Substitutions in a minibinder against thioredoxin

The target is thioredoxin from Mycoplasmatota: MNKNDNLNLRLIDFYAEWCGPCKVVAKMLEEISGQLTDVVFEKMNVDEDRDSVKNLGITSIPTVILFKNGVEVGRKVGFVFKDVLIAWINDFRN

The starting binder, 93 residues long, is: QSEKFLGGFVFNMILPIKRDGKTHALYGRVKKEGDRWVADVYFRPNVKSDAEIYTAPFRPLPKDVLLKKDLEAKTLEEIMEKVEKAFEEFIAQ

The predicted pose of the binder on its target:
Amino acid sequence: MNKNDNLNLRLIDFYAEWCGPCKVVAKMLEEISGQLTDVVFEKMNVDEDRDSVKNLGITSIPTVILFKNGVEVGRKVGFVFKDVLIAWINDFRN
Amino acid sequence: QSEKFLGGFVFNMILPIKRDGKTHALYGRVKKEGDRWVADVYFRPNVKSDAEIYTAPFRPLPKDVLLKKDLEAKTLEEIMEKVEKAFEEFIAQ
Repeated sequence: MNKNDNLNLRLIDFYAEWCGPCKVVAKMLEEISGQLTDVVFEKMNVDEDRDSVKNLGITSIPTVILFKNGVEVGRKVGFVFKDVLIAWINDFRN
Repeated sequence: QSEKFLGGFVFNMILPIKRDGKTHALYGRVKKEGDRWVADVYFRPNVKSDAEIYTAPFRPLPKDVLLKKDLEAKTLEEIMEKVEKAFEEFIAQ
């Protein structure tokens, strides 16, 4: 594995307390984080940071956004299955 | 779009599939209606990009094919399982 490809890979999970499917996504991402330990996983409550939600153009949840070296490289709006998330993240780890 | 307003909550379940060198997508449009969950399931042929699939909430297009209508369940978990089953049934064909 090329360590430089993973130097600053960060996934942010955008959620709200009222969002049932967000809880399913959060559990999947917790499991994934135990497997992909070189990726930084973060959560953002959309009700607590309206500026980030506005600046990133987030209009629905769940949404996950992947950043590499501080630059957004992709996002998934809606519920996406665990194996699709892993394959997606792995595309940017290499 | 997640809907924070009264009336219900809507989200989409999305599964991209590849067939014969083309990318397609399966969508479950899930919403809560009162005390139950309802979903419609669609097939979207020949998607051109990840942006078409993932960067905005799904809304049906004229090219979309309705696969299942009015799936229902009492819990979120159950409706998601029904949508997953509908995806699996389509893929198995």

The binder's first strand lies along target F79, making backbone hydrogen bonds through N12 and T14's predecessor in that strand, I14. Its third helix covers a nonpolar patch of target G20, P21, V24, F79 and F81. Its second helix meets target K76 and V77, and its first sits against target W18. All structures and binding effects here are computed rather than observed. Each variant is compared with the template, the best design up to that point.

1. Introduce I14T+V38T and what you get is a predicted improvement in binding. Binder position 14 hydrogen-bonds to target F79 through its backbone, and threonine, β-branched like isoleucine and comfortable in a strand, keeps that bond. Position 38 has no steady target contact either way, and binder K4 leaves target W18. These contacts don't explain the gain. The variant becomes the template.

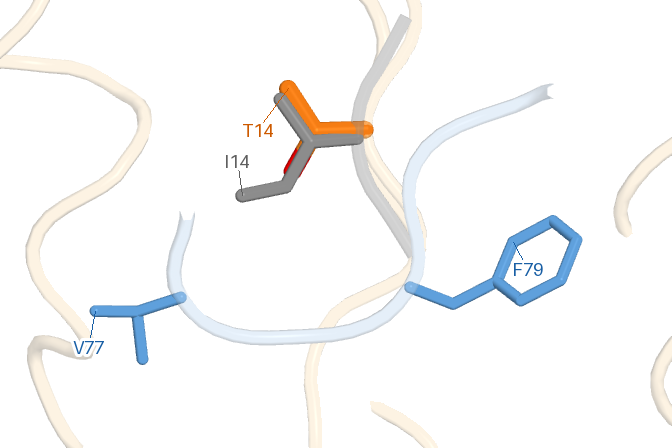
I14T near target V77 and F79, with the old side chain in gray, the new in orange and target residues in blue. Dashes in these pictures mark polar contacts in a single prediction; only those that persist from model to model count as bonds in the text.

2. The predicted consequence of D50E+A56P is weakened binding. In the binder's second helix, E50 keeps the salt bridge that aspartate makes with target K76. In the following loop, P56 rests against target V77, which alanine only grazes. The longer acid or the stiffer loop may carry a cost, but the contacts show none. The template stays.

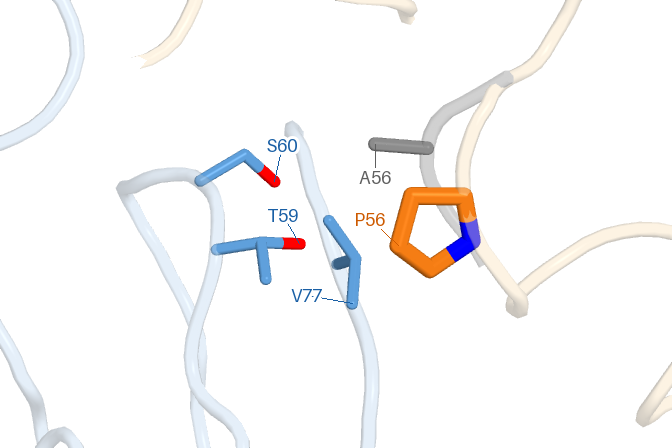
A56P beside target T59, S60 and V77.

3. Introducing N12I+E84F sharply lowers the binder's predicted affinity, and the variant cannot be placed reliably. In the template, N12 pairs with the backbone of target F79, and E84, in the third helix, lies against target F81. Both substitutions trade a polar side chain for a hydrophobic one, and either could be responsible. Neither is kept.

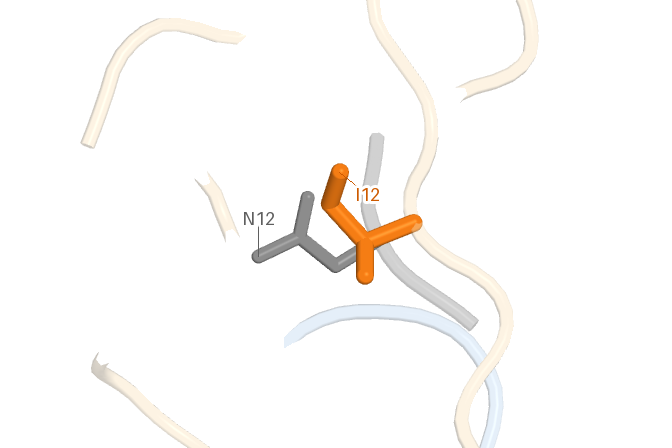
N12I, with no target residue near enough to be drawn.

4. There is reason to expect that N12Q+T55I makes binding much weaker. Q12 retains the backbone bond to target F79. Binder loop residue 55, which brushes target V77 as threonine, lies against target R75 as isoleucine. That could reflect a shifted loop, though it hardly explains so large a drop. The pair is discarded.

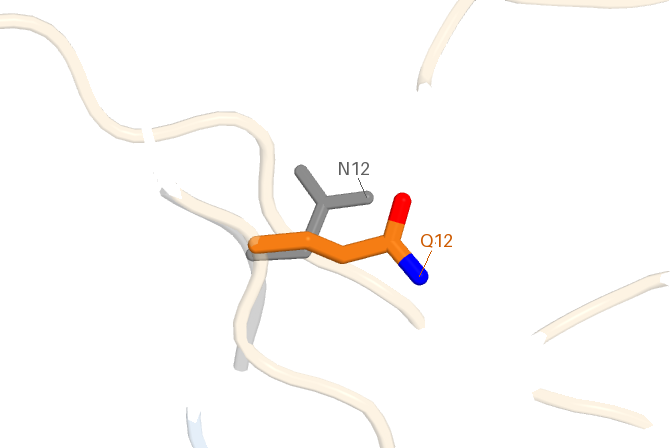
N12Q, shown without target residues because none is close enough.

5. Were the binder to take on M13G+A56K, the predicted result would be a large loss of binding, with no dependable model of the complex. M13 reaches from the first strand to target F79 and F81. Glycine removes that nonpolar contact and tends to destabilize strands, a plausible cause, although the charge added to the binder loop near target V77 may contribute. The template stands.

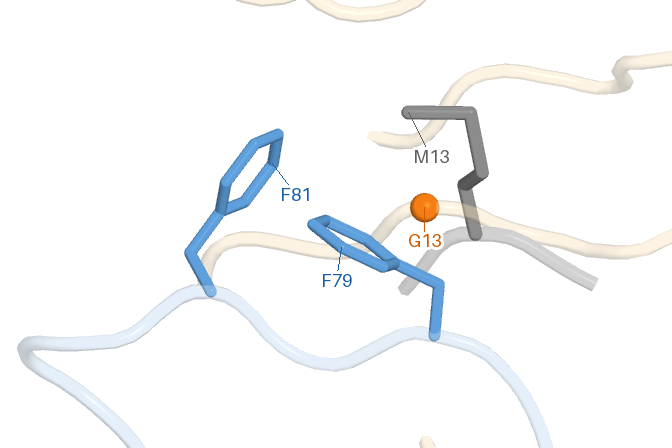
M13G with target F79 and F81.

6. Computed for T55S+L76R: far weaker binding, and no trustworthy placement. Binder T55 only skims target V77, whereas binder L76, in the third helix, sits on target G20 and P21. That surface offers a charged arginine little compensation for losing its water, so I suspect position 76 more. Both substitutions are dropped.

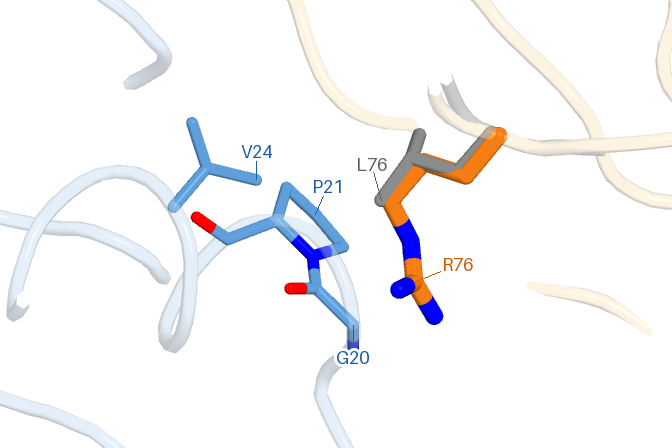
L76R near target G20, P21 and V24, with the variant overlaid on the earlier design's pose.

7. Introduce F5M+P16F and the prediction is a steep decline in binding, with the binder's position left uncertain. F5, in the first helix, makes glancing contact with target W18, while P16, in the first strand, fits against target V84. Phenylalanine may be too large for the proline's place, but losing the ring at position 5 could also matter. Neither goes forward.

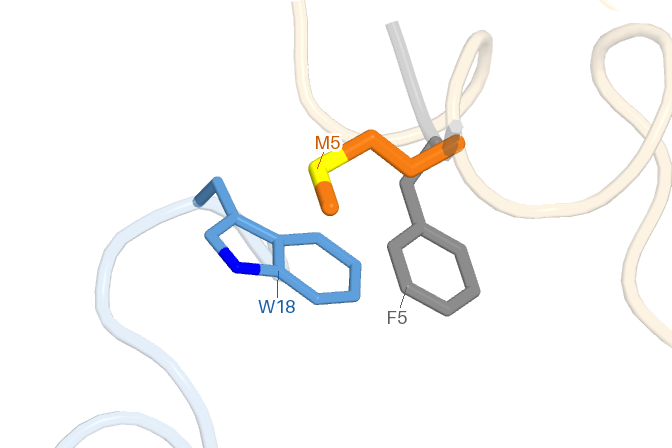
F5M next to target W18.

8. The expected consequence of F5R+L76F is weakened binding. Binder R5 has no steady contact, giving up the light touch on target W18. Binder F76 leaves target G20, keeps P21 and spreads onto V24 and F79. Binder W37 also reaches target P21, while binder M80 loses target V24. The patch seems to accommodate a ring by rearranging, which may be part of the cost. The template is retained.

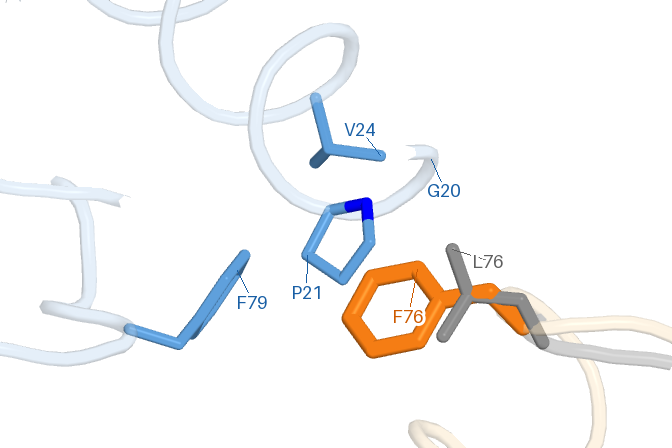
L76F among target G20, P21, V24 and F79.

9. Introducing F43L+Y54H raises the binder's predicted affinity. Position 43, in the third strand, has no steady target contact before or after. Binder Y54 lies against target K76 and V80 and makes a backbone-to-backbone bond with V77. The smaller histidine lies against K76 and V77 and still hydrogen-bonds to the V77 backbone. Binder F5 also gains target V46, I58 and I61, suggesting a wider resettling that either substitution could cause. This is the new template.

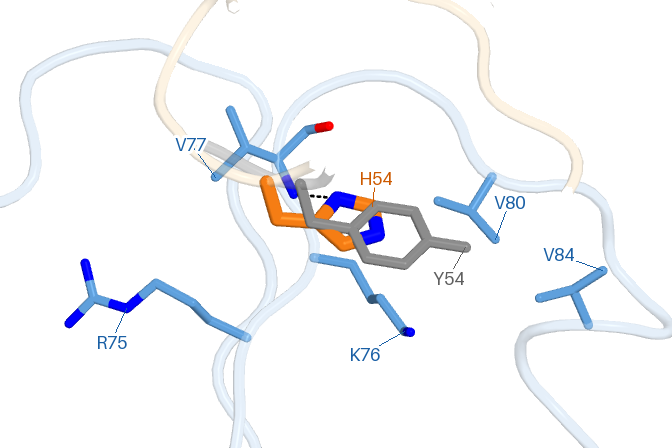
Y54H with target R75, K76, V77, V80 and V84.

10. There is reason to expect that F5Y+D50T makes binding much weaker, and no convincing complex emerges. Binder F5 now occupies a largely nonpolar site lined by target W18, V46, V53, I58, T59 and I61, where a hydroxyl may be unwelcome. Threonine at binder position 50 removes the charge that pairs with target K76. Either could account for the loss, and neither is kept.

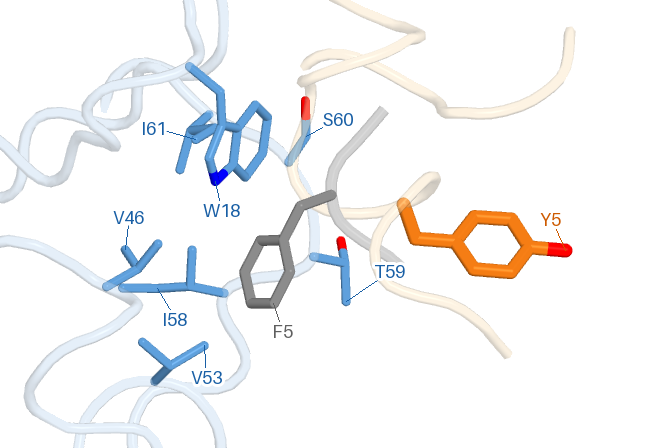
F5Y amid target W18, V46, V53, I58, T59, S60 and I61.

11. Were the binder to take on N12Q+E84K, the expected result would be essentially no change in binding. Q12 keeps its bond to target F79, touches target V77 and hydrogen-bonds to its backbone. Binder K84 lies on target F81 as glutamate does. Binder H54 gains target R75, but binder F5 loses target W18, V46 and I58, so gains and losses may cancel. The template stays.

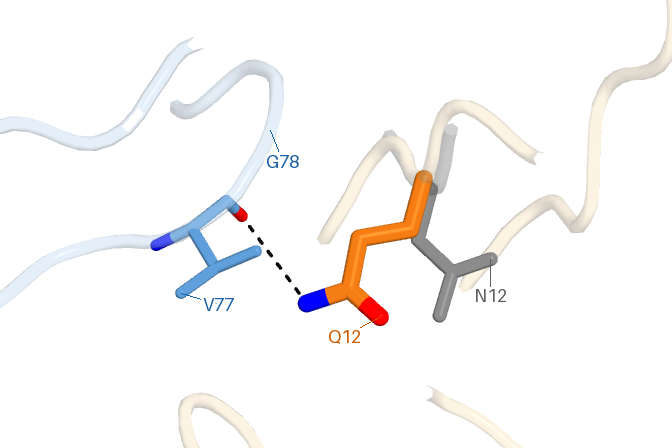
N12Q beside target V77 and G78.

12. Computed for V10K+N12Q: practically unaltered binding. Binder position 10, in the first strand, has no steady contact as either residue. Q12 again reaches target V77, while binder F5 loses target W18 and I58 and binder M13 loses target F81. Glutamine looks tolerable on this template, which casts suspicion on T55I in variant 4. Neither substitution is adopted.

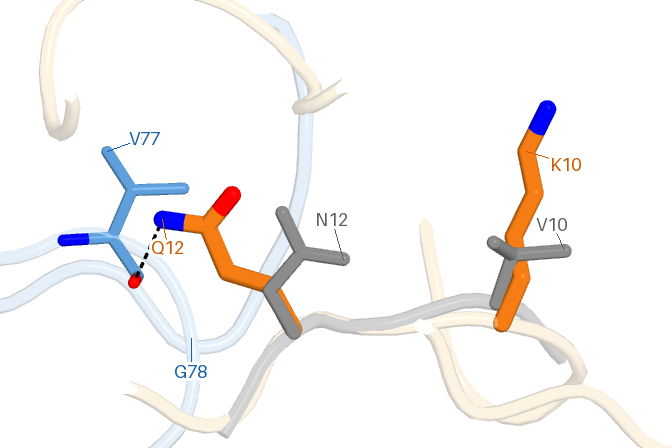
N12Q and V10K, with target V77 and G78.

13. Introduce G7W+A56V and you get a predicted decline in binding. In this template G7, in the first helix, makes a backbone hydrogen bond with target I61. Tryptophan loses it and leans on target S60, perhaps holding the backbones apart. Binder V56 gives up alanine's contact with S60, and binder F5 comes off target W18 and I61. The variant is set aside.

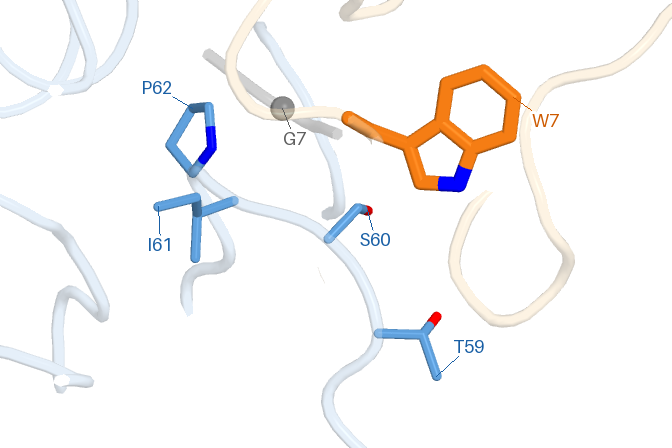
G7W near target T59, S60, I61 and P62.

14. The computed consequence of L76K+E84R is greatly weakened binding, without a reliable docking position. Lysine replaces the binder leucine over target G20 and P21, and arginine the glutamate on target F81. Since a positive charge at binder position 84 is tolerated in variant 11, the likelier cause is a charge on the nonpolar patch, echoing variant 6. The template stands.

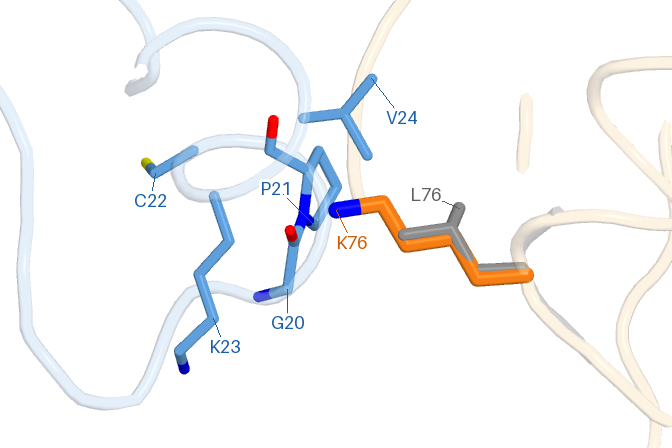
L76K near target G20, P21, C22, K23 and V24, with the variant superimposed on the earlier design's pose.

15. Introducing H54Y+T55S lowers the binder's predicted affinity. Tyrosine returns to its old contacts with target K76, V80 and the V77 backbone, and binder F5 loses target V46. Binder S55 grazes target V77 just as threonine does. This fits histidine being preferable at 54, though the serine prevents a clean test. H54 and T55 stay.

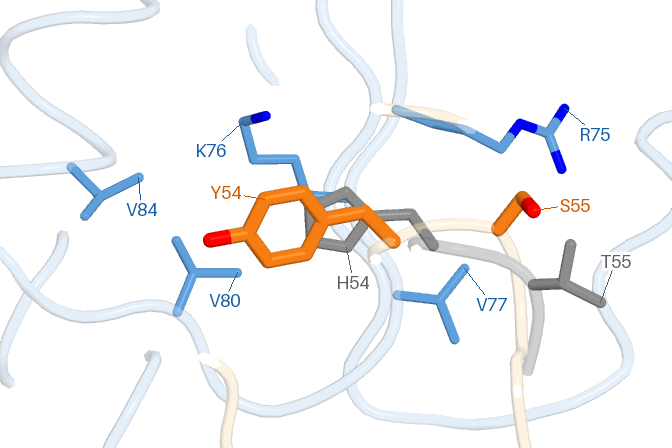
H54Y and T55S alongside target R75, K76, V77, V80 and V84.

16. There is reason to expect that A56P+E84K makes binding stronger. Binder position 56 trades its contact with target S60 for a light touch on T59, binder K84 stays on target F81, and binder F5 loses target V46. Proline may steady the loop, and lysine's aliphatic stem can lie along an aromatic ring, but the contacts show no clear gain. Each has appeared earlier in a pair that brought no benefit, so context seems to matter. Both enter the template.

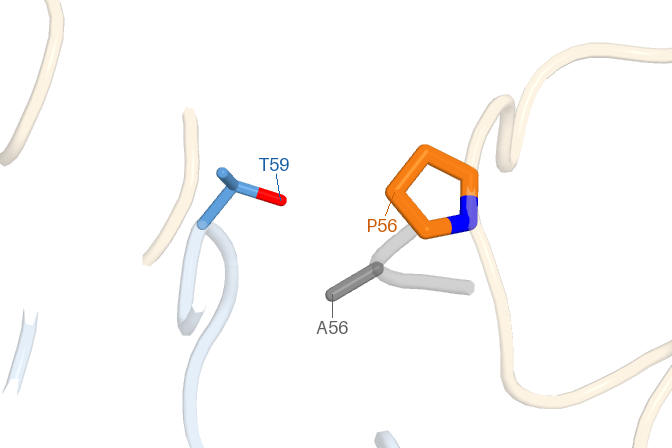
A56P beside target T59, with the old binder overlaid on the new pose.

17. Were the binder to take on L76N+M80A, the prediction would be a severe loss of binding, with no credible placement. Binder L76 covers target G20 and P21, and binder M80 covers target V24 and F79. A polar amide and a lone methyl group probably leave this patch poorly buried. The template is unchanged.

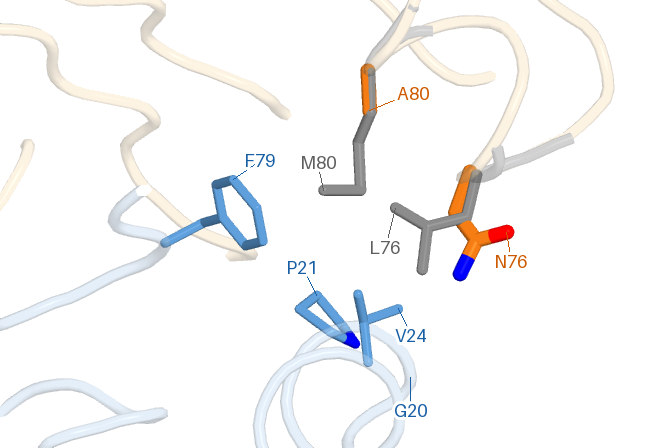
L76N and M80A near target G20, P21, V24 and F79, with the variant placed on the earlier design's pose.

18. Computed for L6P+K84H: about the same binding. Binder L6, in the first helix, only brushes target T59 and S60, and proline has no steady contact there. Binder H84 keeps the contact with target F81, so this position appears to accept quite different polar side chains. Neither substitution is carried forward.

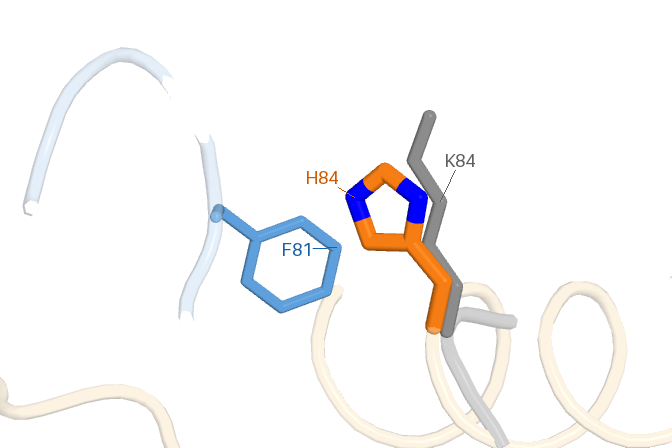
K84H against target F81.

The best design comes from variant 16 and carries I14T+V38T+F43L+Y54H+A56P+E84K. It is predicted to bind far better than the starting design, with a confidently modelled interface. Its sequence is: QSEKFLGGFVFNMTLPIKRDGKTHALYGRVKKEGDRWTADVYLRPNVKSDAEIHTPPFRPLPKDVLLKKDLEAKTLEEIMEKVKKAFEEFIAQ

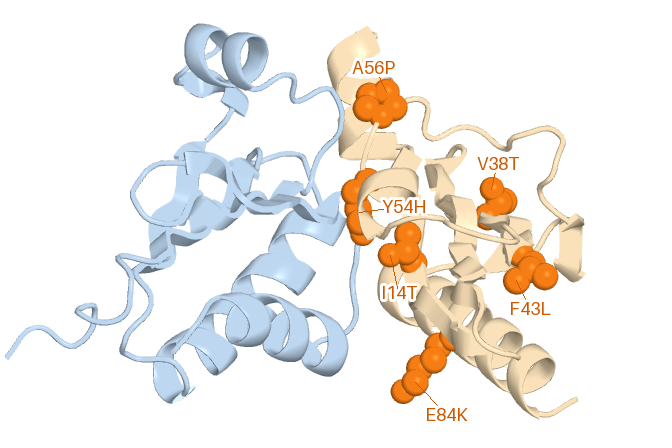
The final complex, with the target in pale blue, the binder in pale orange and side chains that differ from the start as orange spheres.

The predictions favor a binder strand that pairs with target F79 through the backbones of positions 12 and 14, with asparagine or glutamine at 12 and threonine suitable at 14. Around it they favor nonpolar cover: binder F11 on target P21 and F79, M13 on F79, L15 and F87 on F81, and P16 on V84. In the binder's third helix, leucine at 76 suits target G20 and P21, and methionine at 80 suits V24 and F79. Position 84 can meet target F81 with lysine, histidine or glutamate.

On the other flank, the favored arrangement has binder D50 paired with target K76, H54 along target R75 to V77, and F58 against target S60 and V77. Binder F5 is worth keeping, since every variant replacing it fares worse, although it is not among the final design's firm contacts.

The predictions argue most consistently against charged or polar residues at binder position 76. They also disfavor stripping the side chains at 13 or 80 and adding bulk at 7 or 16. Because every substitution is tested with a partner, these preferences for single positions remain inferences.